# Fitting a minibinder to a CaMKII-type association domain

A phenylalanine stands out from the first helix of the target, a Kordiimonadales protein containing a calcium/calmodulin-dependent protein kinase II association domain. Beyond its ring runs a strip of mostly nonpolar side chains, with charged residues on either side. A 75-residue minibinder is modelled against this surface.

Target sequence: MSDRKQFDHAVLRCLTNCWIKGRNPDEEQPVSVQKMQALYAEGTDALDVVHEYEGERFVCRNFEEYWTRRQNAIATYGECRASLIGDPTVDAAGDLAVTSFSYKKEFINEPGRSVTQHATVVWKRKDGEWRIVREHVTTE

Starting binder: SNEDDFGLTPEEKEATLKVFRKALKKLRKKIKKADIDPKTRKDALIIADAALRKDSVARLFGAIIVVKLVLGEPL

Predicted structure:
């Protein structure tokens, strides 16, 4: 793997970790709404975030819709802690990349309740920054 | 061309490289001491070391952003 590819892969693995941590209520290392927003495409760039959970499909076309949906999900289902299962797969070519990964969500207020989710995330690099342009999450 | 230089003049690029390299070196020291998992630390160090070896404003900028996100620091 070329040095540039190794660099891009390390960046995308770090961003995947930030994506996972941003779903956790960790006050010692909080990811603010601004830091989560930094992962997603803005302005004229198209964004499509699709989550499938318990037979329902949630589609968000910008970060504001996604963040509102996430807060509603927390209010409805409770807070979770997410942890990666295995290592993310990273495929990068030029300014486009796809990460694929699985993670376990554990419900903090319901011991023993967990779900496994699978994410496919498409990233676009613009002006030195990778931003999510498409995200699809399914639940086992 | 200016795709890696954000449209900076050569003089502006040199000054920006100095500022970004200094900032990233400080962040690199923080990565080493941070309470983060070993795989993330390894990747963050790969990012910082690779960006510091390049004359690319865009790579240094992108590295600074990612490392700040890893450390939970203000952007």
């Amino acid at each position: 793997m070329s040095d540039r590819k190794q660099f891009d892969h390390a960046v995308l693995r770090c961003l995947t970790n930030c994506w996972i941590k941003g779903r956790n209520p960790d006050e010692e290392q909080p990811v603010s709404v601004q830091k989560m927003q930094a992962l997603y495409a803005e302005g004229t760039d198209a964004l499509d975030v699709v989550h499938e959970y318990e037979g329902e499909r949630f589609v968000c076309r910008n970060f504001e819709e996604y963040w509102t949906r996430r807060q509603n999900a927390i209010a409805t289902y409770g807070e979770c802690r997410a942890s990666l299962i295995g290592d993310p797969t990273v495929d990068a070519a030029g300014d486009l990349a796809v990460t694929s990964f699985s993670y376990k969500k554990e419900f903090i207020n319901e011991p023993g309740r967990s779900v496994t989710q699978h994410a496919t995330v498409v990233w676009k690099r613009k002006d030195g920054e990778w931003r999510i342009v498409r995200e699809h999450v399914t639940t086992e | 061309s200016n795709e890696d230089d954000f449209g900076l003049t050569p003089e502006e690029k040199e000054a920006t490289l100095k500022v970004f390299r200094k900032a990233l070196k400080k962040l690199r020291k923080k990565i080493k001491k941070a309470d983060i998992d070993p795989k993330t630390r390894k990747d963050a160090l790969i990012i910082a070391d690779a960006a510091l070896r390049k004359d690319s404003v865009a790579r240094l900028f992108g590295a600074i952003i990612v490392v700040k996100l890893v450390l939970g620091e203000p952007l």

The binder's second and third helices lie against the strip, which comprises target Phe7, Ala10, Val11, Cys14 and Leu15. Each variant is made from the best design so far, called the parent, and compared with it. All structures and outcomes here are computed, and only experiments could confirm them.

1. R59K swaps one positive side chain for another in the binder's third helix, where Arg59 rests on target Phe7, near the likewise positive target Arg4. The variant is a far poorer predicted binder, with no reliable placement on the target. Lysine may keep the repulsion while losing arginine's flat surface against the ring, though the contacts do not explain so large a drop.

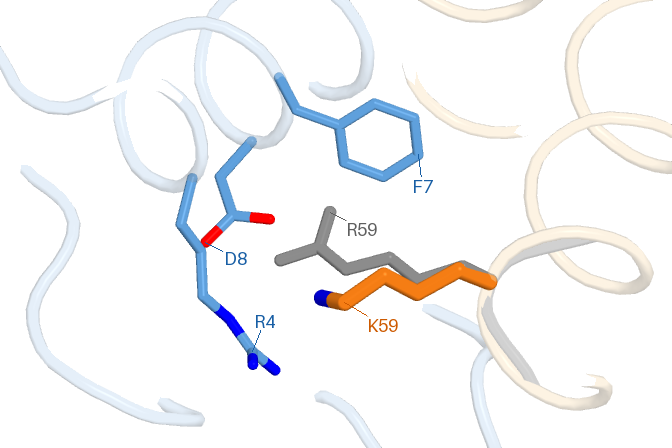
R59K on the parent's pose near target Arg4, Phe7 and Asp8, with the old side chain gray, the new one orange and target residues blue. Here and below, any dashes link polar atoms that lie close in one sampled model; a bond that most other predictions lack is treated as absent in the text.

2. A44E puts an acid in the second helix, where the binder's Ala44 only grazes target Cys14. It comes out far behind in the prediction, and no convincing complex forms. A light contact need not mean spare room: glutamate probably brings too much bulk and charge to a nonpolar spot.

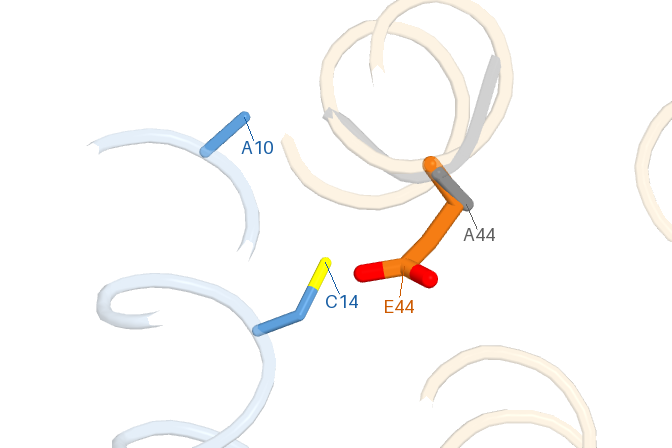
A44E overlaid on the parent's pose, with target Ala10 and Cys14.

3. I47T changes a second-helix isoleucine that nestles among target Phe7, Ala10, Val11 and Cys14. By the model, this variant is much less likely to bind, and its position on the target is uncertain. Threonine branches as isoleucine does, but it is shorter and carries a hydroxyl, so it presumably fills this greasy patch poorly.

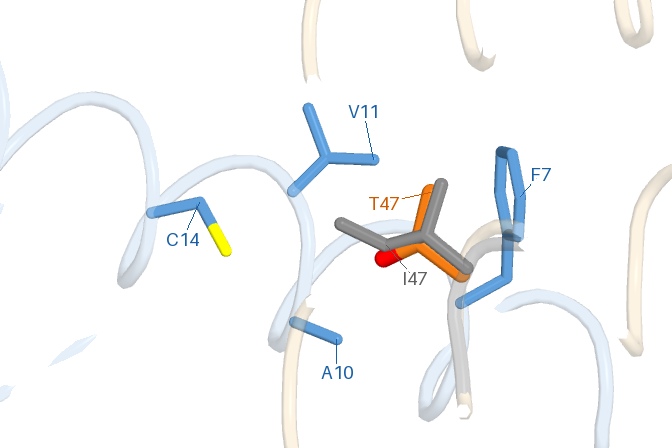
I47T on the parent's pose, among target Phe7, Ala10, Val11 and Cys14.

4. V66I adds a single carbon to the binder's Val66, which leans on target Leu15 from the third helix. The result is a far poorer predicted binder that lacks a dependable docked structure. Since both side chains are nonpolar, shape is the likelier cause, and valine may already fill the available space.

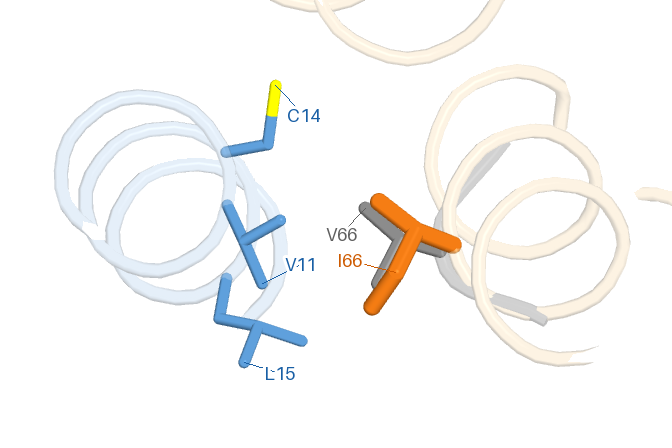
V66I beside target Val11, Cys14 and Leu15.

5. D43S shortens and neutralizes the binder's Asp43, a second-helix residue that lies against target Ala10 and Arg13 and forms a salt bridge with the arginine. The variant falls far behind in the prediction, with no clear binding arrangement. Serine cannot supply the opposite charge, which suggests that the bridge helps hold the helix in place.

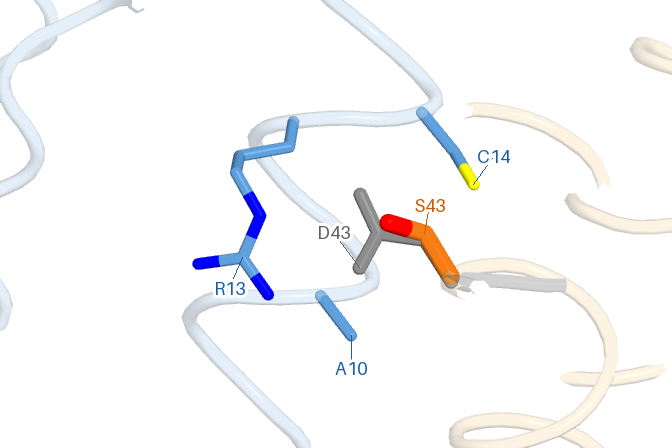
D43S laid onto the parent's pose, with target Ala10, Arg13 and Cys14.

6. D43E keeps the negative charge that pairs with target Arg13 and moves it one carbon farther from the binder's backbone. This variant is much less likely to bind, by the model, which cannot place it with confidence. Charge alone is evidently not enough. Aspartate's short reach may be what lets it meet the arginine while sitting close to target Ala10.

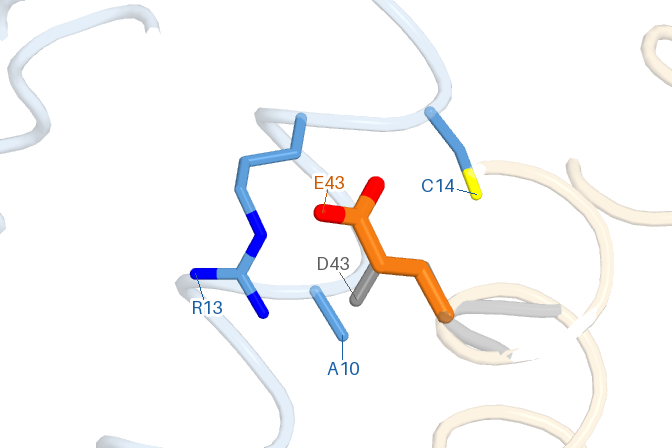
D43E on the parent's pose, facing target Ala10, Arg13 and Cys14.

7. R59Q puts a neutral amide in place of the binder arginine that touches target Phe7 beside target Arg4. The variant is a better predicted binder and becomes the parent. Gln59 still rests on the ring, but the close pairing of positive charges is gone. Relief of that repulsion is the likely benefit, and one that lysine could not offer.

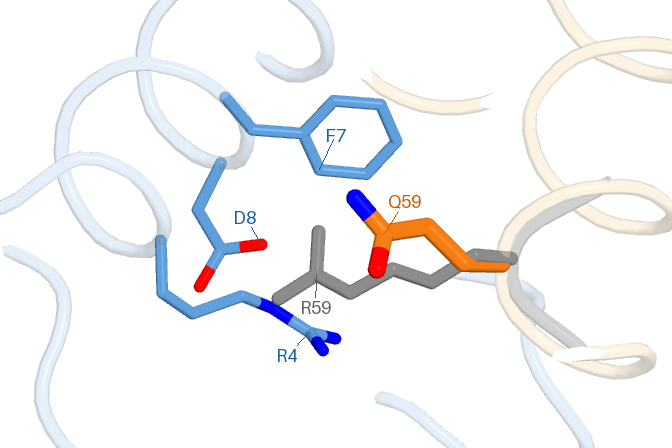
R59Q with target Arg4, Phe7 and Asp8.

8. V70R introduces a long, charged side chain near the end of the third helix, where the binder's Val70 sits against target Cys14. It comes out far behind the new parent in the prediction, without a trustworthy pose. Arginine is probably too large here, and its charge would be costly to hide from water against a nonpolar surface.

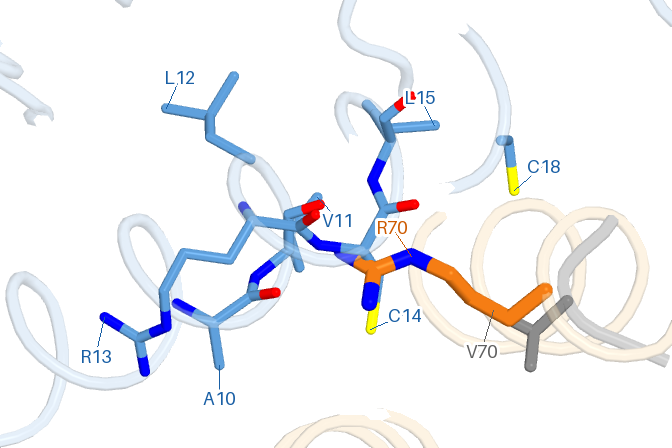
V70R on the parent's pose, along the target helix bearing Val11, Cys14, Leu15 and Cys18.

9. D43Y sets an aromatic ring where the binder's aspartate meets target Ala10 and Arg13. The variant is a much poorer predicted binder, and no well-defined complex emerges. Tyrosine can stack against arginine, but here it gives up the salt bridge and adds bulk. Together with serine and glutamate, it points to a need for both small size and negative charge.

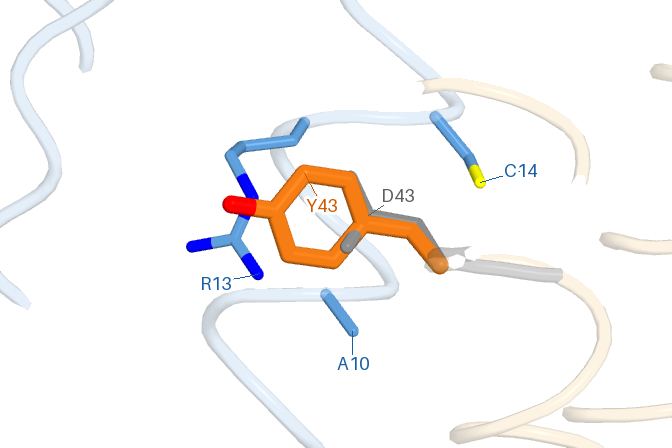
D43Y overlaid on the parent's pose, near target Ala10, Arg13 and Cys14.

10. I47E places a carboxylate where the binder's Ile47 contacts target Phe7, Ala10, Val11 and Cys14. By the model, the variant is far less likely to bind, and it finds no settled position. Glutamate would presumably have to shed its water among side chains that offer no compensating charge.

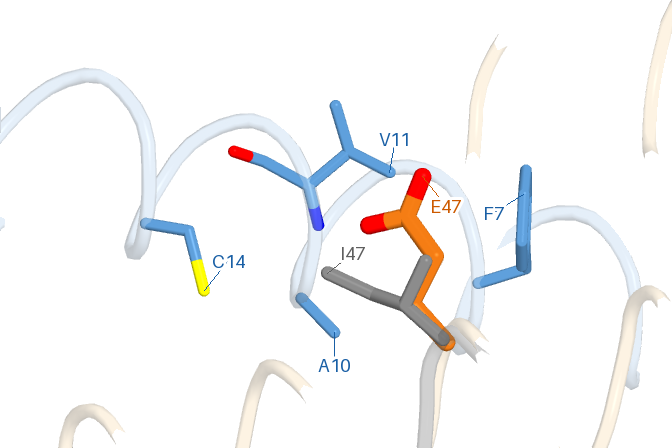
I47E on the parent's pose, with target Phe7, Ala10, Val11 and Cys14.

11. F61R replaces the binder's Phe61, a third-helix ring lying against target Glu129. The variant comes out far ahead in the prediction, so the edit joins R59Q in the parent. Arg61 forms a salt bridge with Glu129 and a hydrogen bond to the backbone of target Asp127, while binder Ile65 also settles against Glu129. The gain likely comes from giving an acidic edge of the site a positive partner in place of a nonpolar one.

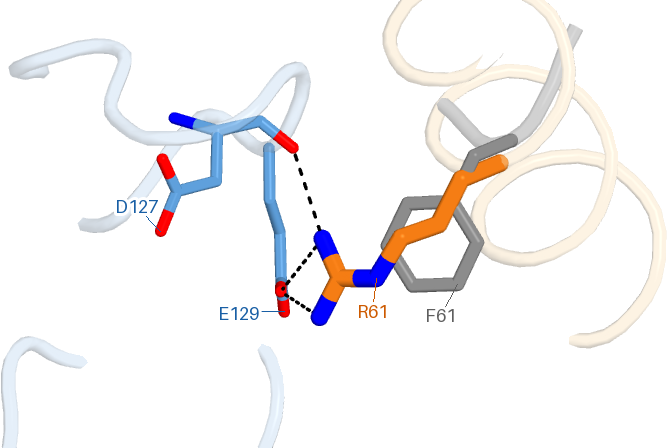
F61R beside target Asp127 and Glu129.

12. V66W puts the largest side chain where the binder's valine touches target Leu15. This is a far poorer predicted binder, with no credible fit to the target. Tryptophan offers plenty of nonpolar surface but probably props the helices apart, in keeping with the tight space suggested by isoleucine.

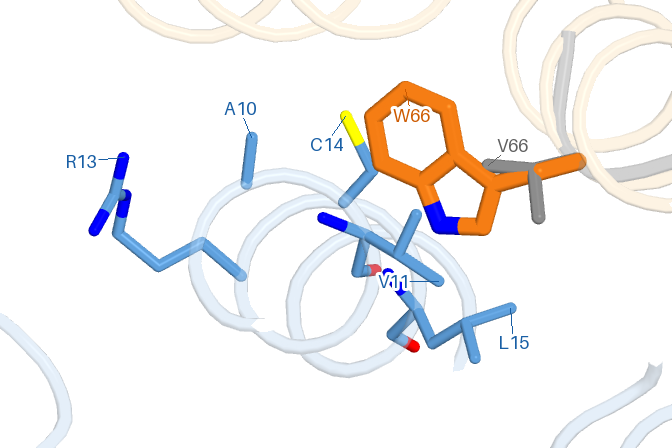
V66W laid onto the parent's pose, with target Ala10, Val11, Arg13, Cys14 and Leu15.

13. G62Y adds a ring to the third helix at binder Gly62, which only brushes target Gly128. The variant is more likely to bind, by the model, and is carried forward as the parent. Tyr62 lies against target Val11 and Glu129 and hydrogen-bonds to the backbone of target Trp130. Elsewhere, binder Lys39 gains packing against target Asp87, and binder Leu69 against target Ala38. In exchange, binder Phe6 and Arg61 lose their contacts with target Asp127, and binder Ile65 leaves Glu129. Tyrosine seems to fill an empty space well enough to outweigh those losses.

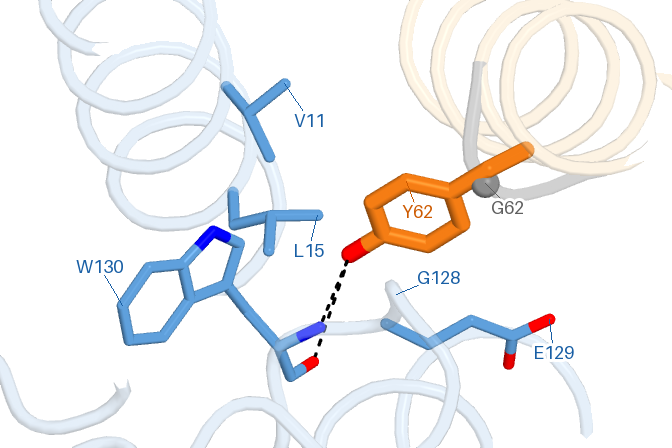
G62Y among target Val11, Leu15, Gly128, Glu129 and Trp130.

14. L69P puts proline late in the third helix, where the binder's Leu69 rests on target Lys35 and Ala38. It comes out far behind in the prediction. The binder shifts, with Pro69 now touching target Cys18 and making a backbone hydrogen bond to target Lys21. Binder Thr40, Gln59 and Val70 lose their holds on target Asn17, Phe7 and Cys14, respectively. Proline lacks the amide hydrogen that a helix relies on, so a local distortion may unseat distant contacts.

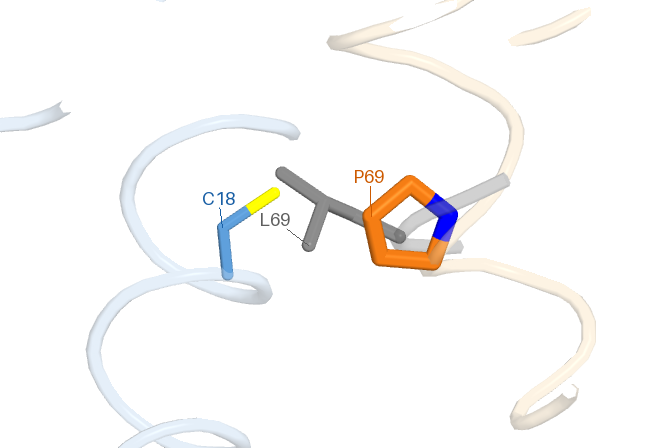
L69P near target Cys18, with the parent laid onto the variant's pose.

15. Q59M exchanges the binder glutamine on target Phe7 for a nonpolar side chain of similar length. The variant comes out about level in the prediction, and the parent keeps Gln59. Met59 retains the ring contact, binder Arg53 gains a salt bridge with target Asp3, and binder Tyr62 adds packing on target Phe7 and Trp130. These extra contacts bring no clear advantage. Either neutral side chain appears able to cover the ring without repelling target Arg4.

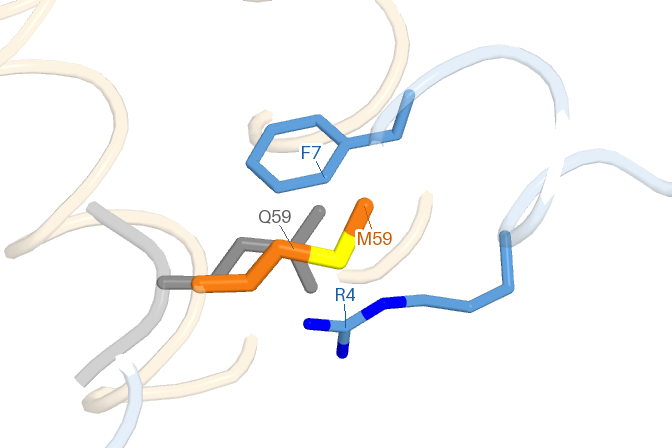
Q59M with target Arg4 and Phe7.

16. D37Y changes an aspartate in the loop before the binder's second helix, in glancing contact with target Asn17. By the model, the variant is about as likely to bind as the parent, which stays unchanged. Tyr37 also just skims Asn17, suggesting that this position is too peripheral for its charge or size to matter much.

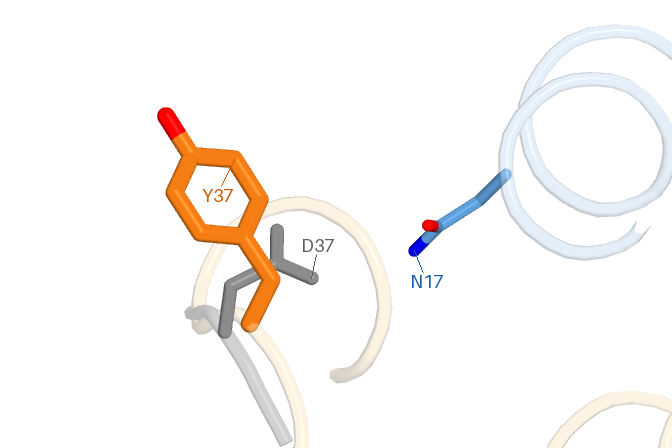
D37Y next to target Asn17.

17. I47E is now made in the parent carrying Arg61 and Tyr62, where Ile47 still meets target Phe7, Ala10, Val11 and Cys14. The variant is a far poorer predicted binder and again has no reliable placement. The gains on the third helix apparently cannot pay for a charge in the middle of the nonpolar strip.

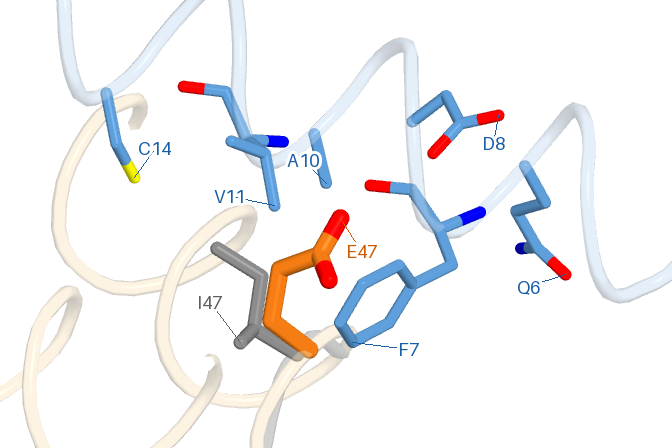
I47E on the parent's pose, surrounded by target Gln6, Phe7, Asp8, Ala10, Val11 and Cys14.

The best design overall is variant 13, which carries R59Q/F61R/G62Y. It is a far better predicted binder than the starting design, and its interface is modelled with confidence.

Final binder: SNEDDFGLTPEEKEATLKVFRKALKKLRKKIKKADIDPKTRKDALIIADAALRKDSVAQLRYAIIVVKLVLGEPL

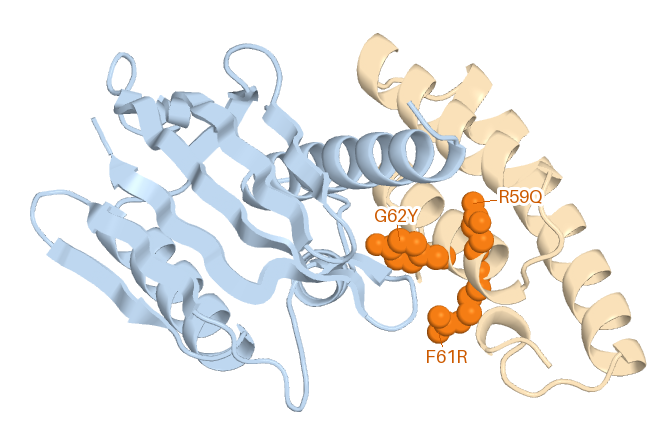
The final complex, with the target pale blue, the binder pale orange and the R59Q/F61R/G62Y side chains as orange spheres.

Against this target, the predictions favor a closely fitted nonpolar core. Binder Ile47 sits at its center, against target Phe7, Ala10, Val11 and Cys14, while binder Val66 and Val70 cover target Leu15 and Cys14. Binder Ile46 and Ala50 extend this surface, although no variant tests them, and Leu69 reaches across to target Lys35 and Ala38.

Around that core, the predictions favor side chains matched to their neighbors. The binder does best with a short acid at 43 for target Arg13, neutral glutamine or methionine at 59 on target Phe7, and arginine at 61 for target Glu129. Tyrosine at 62 adds both packing and a hydrogen bond to the backbone of target Trp130. Binder Lys39 and Thr40, also untested, make polar links to target Asp87 and Asn17.

The changes to avoid in the binder, by the model, are polar or charged side chains at 47, long charged ones at 44 and 70, and extra bulk at 66. So are a positive charge at 59, proline at 69 and even a conservative replacement for Asp43. All the predicted gains come from positions 59 to 62, where the third helix meets the charged border of the site.